A nanobody against an MSP domain-containing protein

Our starting design is a nanobody that rests its CDR2 and CDR3 loops against a few strands and a short loop of its target, an MSP domain-containing protein from a Chloroflexota bacterium. Everything said here about structure and binding rests on computation, with no experiment behind it.

The target, possibly one domain of the full protein: MSAPRLDIEPLGVAKRDGEGWRTTWRIANAEPDAVRVVGAVAPHSQFRGEVSVDREIRAKSSTQLSLVVRTDGVAGGEIENAFVILVVQHGVDRWRILARLRVPLDADARPRPRVEAVTAQRVGFSGEL

The starting nanobody: QVQLQESGGGLVQAGGSLRLSCTASGRTISTYNMGWFRQAPGKDREFVAAIYAPADYRDNAGSVKGRFTISRDNAKNTVYLQMNSLKPEDTAVYYCAATGSLRVSEPESIDYWGQGTQVTVSS

In silico complex, binder last:
Amino acid sequence: MSAPRLDIEPLGVAKRDGEGWRTTWRIANAEPDAVRVVGAVAPHSQFRGEVSVDREIRAKSSTQLSLVVRTDGVAGGEIENAFVILVVQHGVDRWRILARLRVPLDADARPRPRVEAVTAQRVGFSGEL
Amino acid sequence: QVQLQESGGGLVQAGGSLRLSCTASGRTISTYNMGWFRQAPGKDREFVAAIYAPADYRDNAGSVKGRFTISRDNAKNTVYLQMNSLKPEDTAVYYCAATGSLRVSEPESIDYWGQGTQVTVSS
Repeated sequence: MSAPRLDIEPLGVAKRDGEGWRTTWRIANAEPDAVRVVGAVAPHSQFRGEVSVDREIRAKSSTQLSLVVRTDGVAGGEIENAFVILVVQHGVDRWRILARLRVPLDADARPRPRVEAVTAQRVGFSGEL
Repeated sequence: QVQLQESGGGLVQAGGSLRLSCTASGRTISTYNMGWFRQAPGKDREFVAAIYAPADYRDNAGSVKGRFTISRDNAKNTVYLQMNSLKPEDTAVYYCAATGSLRVSEPESIDYWGQGTQVTVSS
């Protein structure tokens, strides 16, 4: 089974939320059938967050998802190779959809993420024999 | 089972450089996310750098960004940490780490740890 085709893009400007920043993401489903998003993870040490959800995106439709991230960087700097990774159920298979990011920080050290590439991995194996 | 062995630690003057190596046995590391952590006396083990399989994207802790570079040679089953512009506060035992998890920067997510190699940076 091939990877589900999802597009991921940031929406709007991140808003301060406690010790982090609330980011909003548009997720577009290009598949002819529904796809279920069960979570999003930002694992980079300088752009880090996690949320669990249960959200169906109908065929050829989109949704929005909020993710609070903690950042570590200086105003005017940039975080490279950050990610937002969607955990997605498509049929019987679970997938990671990886949006690789470049994240400039503005004068208030607010993250301004930009998607550089979207790739997919099938979930289920840690590389252990 | 993966076994990790670090080497390349030692005593170096501030401003100097060292290259740490971590050789894996038991399995190829090509599908693992690999990282380096360090632990100074009296402190918790802290994240230093990670390299993600298979595309080798890198994540560096802010305190070492621009000075340390993680890399991998899958043919030699080895991960490296190039440490430049060393400071006394870089003094620590450095540990190699391997995990299938995307959360390489979290010690709780690490599947395999090396034994550690001492790095001492004199002023």

Numbering runs sequentially along each chain, without an antibody scheme. In the binder's CDR2, D59 hydrogen-bonds to target H44 and S45, while Y57 lies against target N81, F83 and R100. In CDR3, L102 sits on target P43, I85 and R96, and R103 forms a salt bridge with target E50. Binder F47 and S105 both lean on target S45.

Every substitution is in the binder, and each variant is compared with the parent, the best design up to that point.

We begin with E106R in CDR3, and as a result predicted affinity decreases. The glutamate only grazes target R48, and with arginine the binder cannot be placed reliably. Setting one positive charge beside another is a plausible cause.

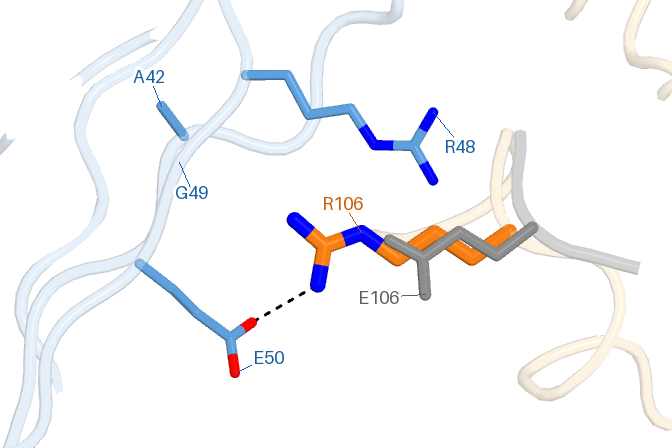
E106R near target R48 and E50, with the old side chain gray, the new one orange and target residues blue. Each close-up shows one of several predicted models, with close polar atoms joined by dashes; the text goes by what most predictions agree on, which may be fewer bonds.

Should the binder carry D59Y, its affinity is expected to fall sharply. The aspartate hydrogen-bonds to target H44 and to both the side chain and backbone of S45. Tyrosine leaves no dependable pose, and probably cannot reproduce that close polar fit.

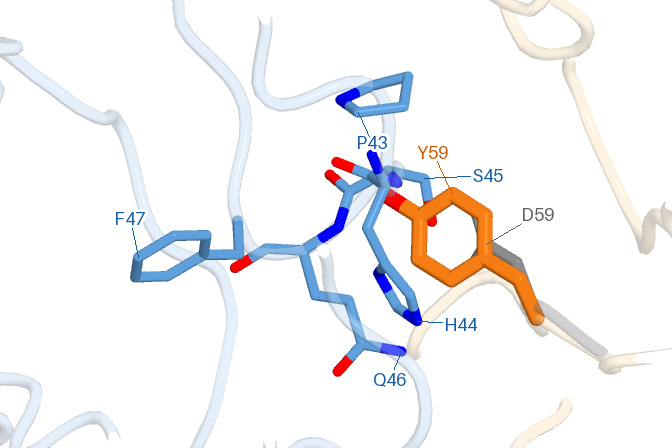
D59Y laid onto the parent's pose, beside target H44, S45 and Q46.

For D59E+Y112V, the prediction is a decline from the parent, and the pose is again uncertain. Glutamate keeps the charge but reaches one carbon farther, which may misalign the bonds to the target loop. Y112 in CDR3 has no lasting contact, but we cannot separate the two effects.

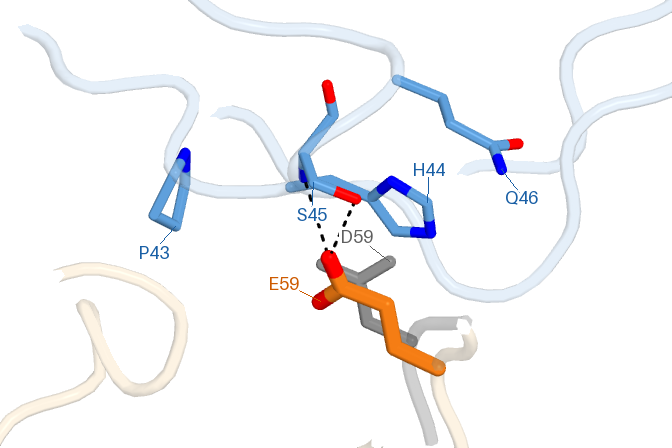
D59E beside target P43, H44, S45 and Q46.

Modelled binding by L102R+S105K trails the parent's badly, and no convincing complex emerges. Arginine replaces a leucine lying on target P43, I85 and R96, and lysine replaces a small serine against target S45. Either long, positive side chain could be unwelcome on a surface already bearing R48 and R96.

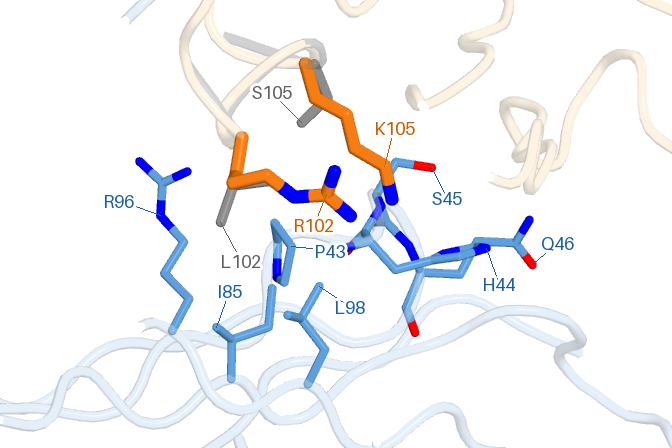
L102R+S105K laid onto the parent's pose, with target S45, I85 and R96 among the neighbors.

With P54I+Y112R, predicted affinity increases. In CDR2, the proline merely brushes target Q121, whereas isoleucine settles against target L98. Position 112 stays clear of the target, and binder S105 gains a hydrogen bond to target R48. The new nonpolar contact is an attractive explanation, though neither substitution is tested alone. Both enter the parent.

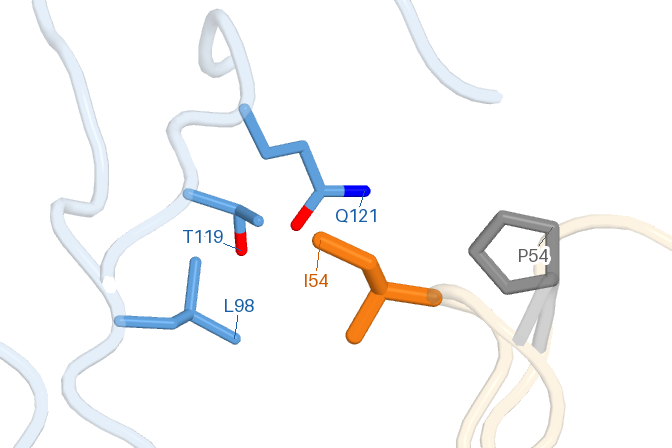
P54I near target L98, T119 and Q121.

Give this parent D59G, and its affinity is expected to drop steeply. Glycine removes the side chain that fits against target H44 and S45, and the pose becomes unreliable. Since glycine adds no bulk, the lost interactions themselves seem to matter.

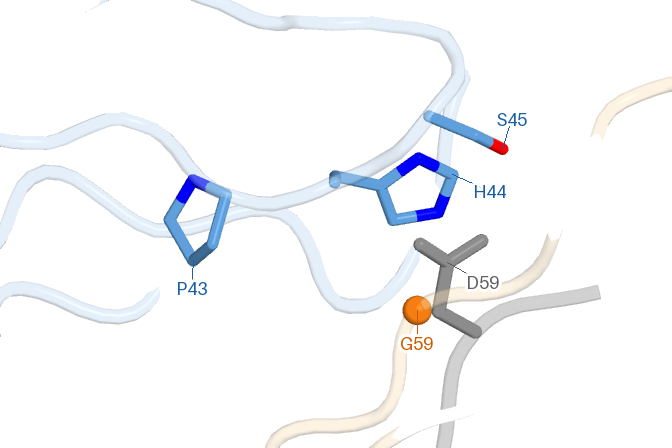
D59G beside target P43, H44 and S45.

The prediction for S109R in CDR3 is an improvement over the parent. The serine has no regular partner, while arginine just reaches target E50. Binder R103 also gains contact with target V41, and I54 slips off target L98. Attraction to the acidic E50 may explain the gain, although the direct contact is slim. We keep R109.

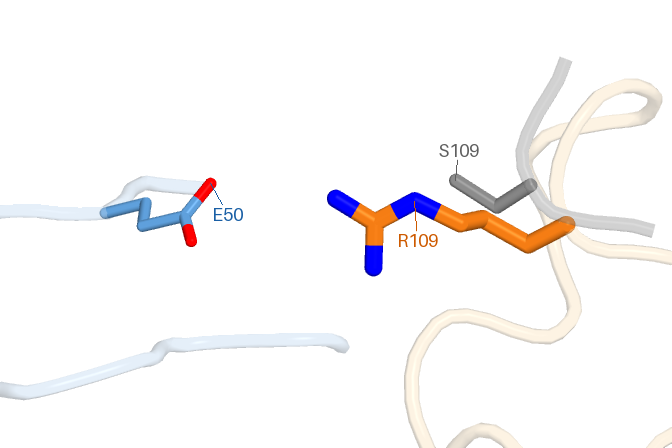
S109R and target E50.

Computed binding by the R103I variant surpasses the parent's. The arginine touches target V41 and forms a salt bridge with E50, and isoleucine retains only the V41 contact. Meanwhile binder I54 returns to target L98, and Y57 gains target P43. A compact hydrocarbon seems to suit the valine well enough to outweigh a lost ion pair, perhaps because R109 now offers a charge near E50. I103 is carried forward.

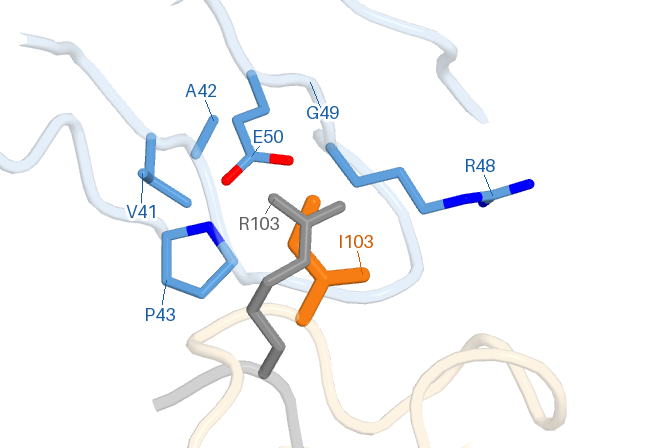
R103I among target V41, R48, G49 and E50.

After Y57I, predicted affinity holds. The tyrosine now spans target P43, H44, N81 and F83 and hydrogen-bonds to the N81 backbone, while isoleucine keeps only F83. That nonpolar contact may be the part that counts. The parent stays as it is.

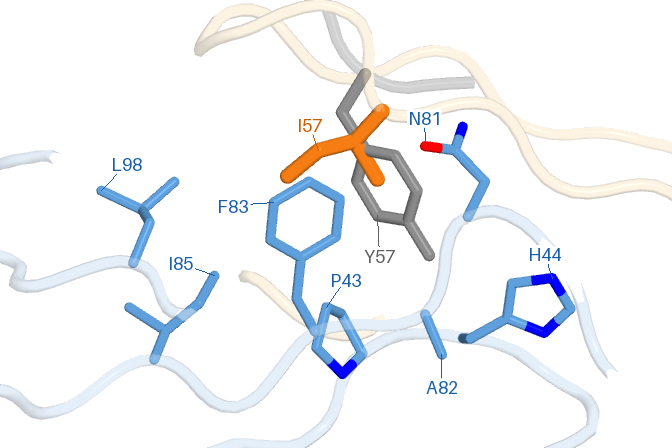
Y57I near target P43, H44, N81 and F83.

Should the binder carry Y57W+I103L, its affinity is expected to stay about level. Tryptophan covers target P43, H44 and F83 and preserves the bond to the N81 backbone. Leucine remains on target V41 and also touches E50. Both conserve the existing chemistry, and neither is adopted.

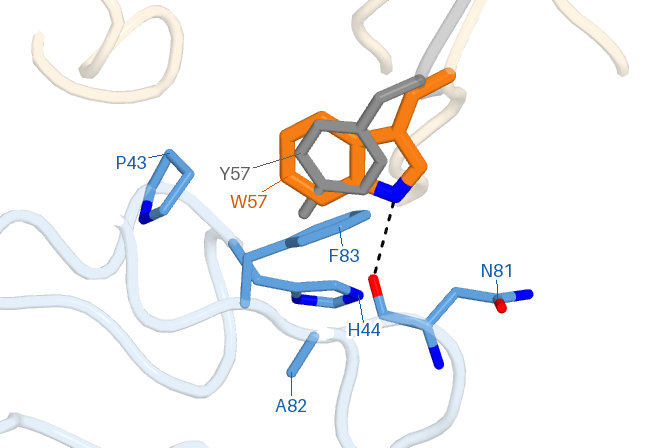
Y57W near target P43, H44, N81 and F83.

For T28S in CDR1, we see no predicted departure from the parent. Neither side chain engages the target consistently. Binder Y57 picks up a hydrogen bond to the backbone of target H44, with no evident benefit, so T28 stays.

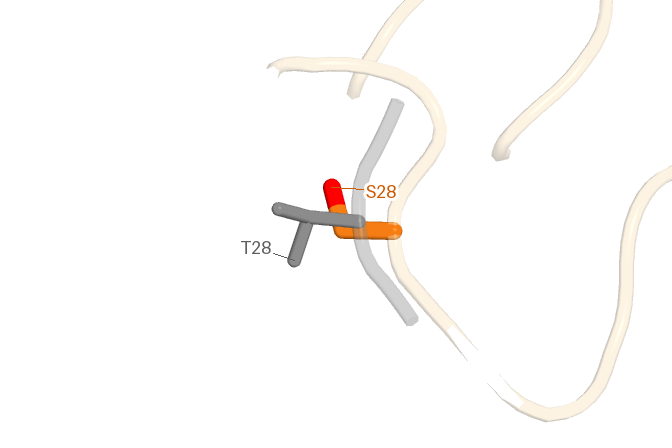
T28S, with no target residue close enough to draw.

Modelled binding by R27P+T31I, also in CDR1, resembles the parent's. Position 27 has no stable contact before or after, and position 31 trades contact with target S126 for a glancing touch on L129. This edge of the interface appears to contribute little, and the parent is unchanged.

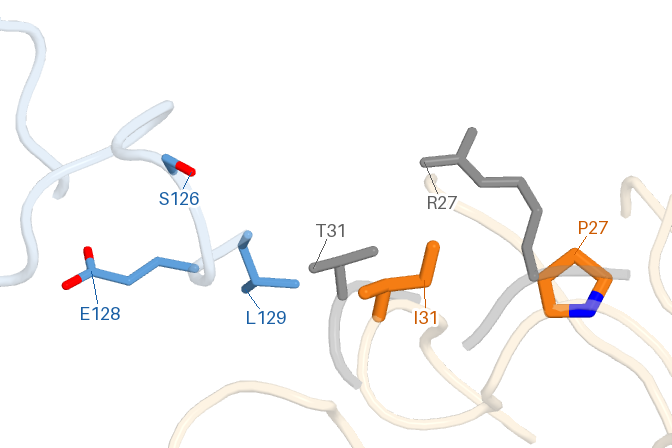
R27P+T31I, with target S126, E128 and L129.

As a result of R58G+D59T in CDR2, predicted affinity decreases greatly, and the binder finds no trustworthy placement. R58 only skims target N81, whereas D59 bonds to target S45. Glycine may loosen the loop, but the other variants at 59 make the lost aspartate the likelier cause.

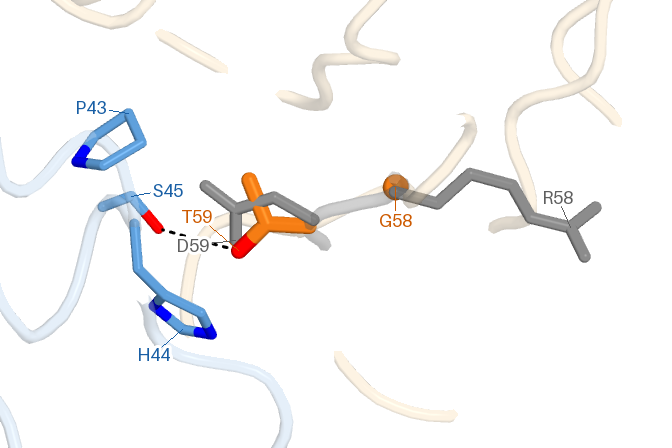
R58G+D59T near target P43, H44 and S45.

With A53S+L102F, affinity is expected to rise. Position 53 in CDR2 stays off the target. The leucine at 102 now contacts target V41 and R96, and phenylalanine adds I85, although binder N60 loses a backbone hydrogen bond to target Q46. The broader ring plausibly covers this largely nonpolar patch better, but its effect is not isolated. Both substitutions join the parent.

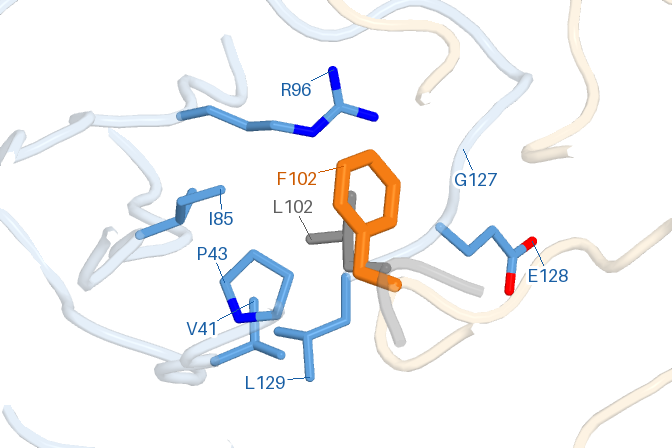
L102F near target V41, P43, I85 and R96.

The prediction for S105D is a large decline from the parent. Aspartate keeps the serine's contact with target S45 and even adds a salt bridge to R48. However, binder E106 loses its contact with R48, and I103 comes off target G49. Two adjacent acids may compete for one arginine and disturb CDR3, so we retain the serine.

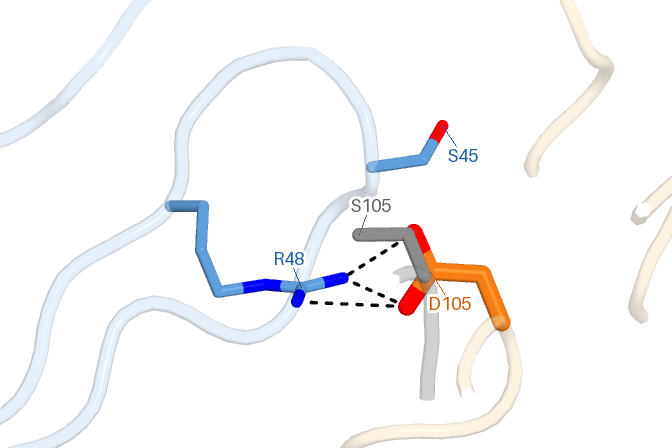
S105D with target S45 and R48.

Computed binding by Y57I, now made on the parent bearing F102, is much like that parent's. Tyrosine's contacts with target P43, N81 and F83 shrink to F83 alone, while binder N60 regains its bond to target Q46. Position 57 again looks tolerant, and the tyrosine stays.

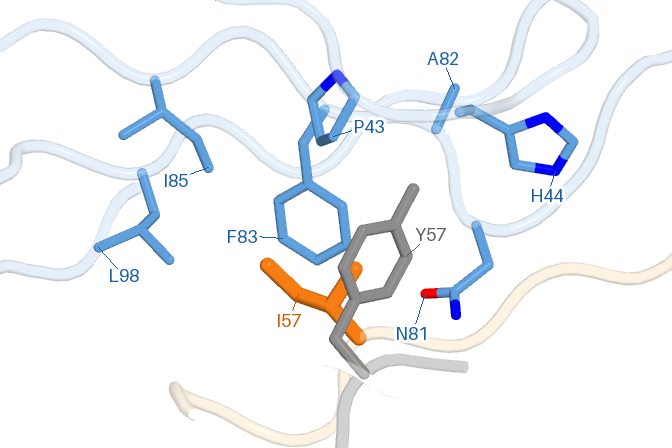
Y57I among target P43, N81, F83 and I85.

The best design overall therefore carries A53S+P54I+L102F+R103I+S109R+Y112R. Its modelled interface is confident, and it is predicted to bind far better than the starting nanobody.

Its sequence: QVQLQESGGGLVQAGGSLRLSCTASGRTISTYNMGWFRQAPGKDREFVAAIYSIADYRDNAGSVKGRFTISRDNAKNTVYLQMNSLKPEDTAVYYCAATGSFIVSEPERIDRWGQGTQVTVSS

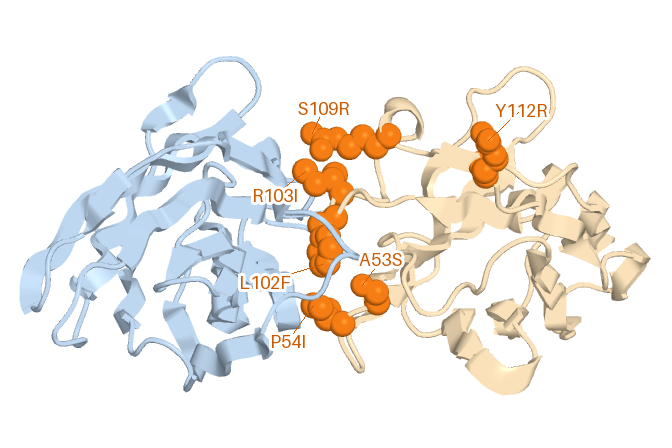
The final complex, with the target pale blue, the binder pale orange and side chains that differ from the start as orange spheres.

So what does this target want? Above all, the predictions favor aspartate at binder position 59, fitted against target H44 and S45. They favor nonpolar side chains on the neighboring strands: phenylalanine at 102 over target V41, I85 and R96, isoleucine or leucine at 103 on V41, and an aromatic residue or isoleucine at 57 against F83. Isoleucine at 54, which ends up on target Q121, is also compatible, though its own contribution is unresolved.

Around that core, they favor complementary charges, with binder E106 forming a salt bridge to target R48 and binder R109 to target E50, and a small, neutral serine at 105. They argue against replacing D59, putting arginine at 106, introducing positive charges at 102 and 105 together, or adding an acid at 105, even when it makes a salt bridge of its own.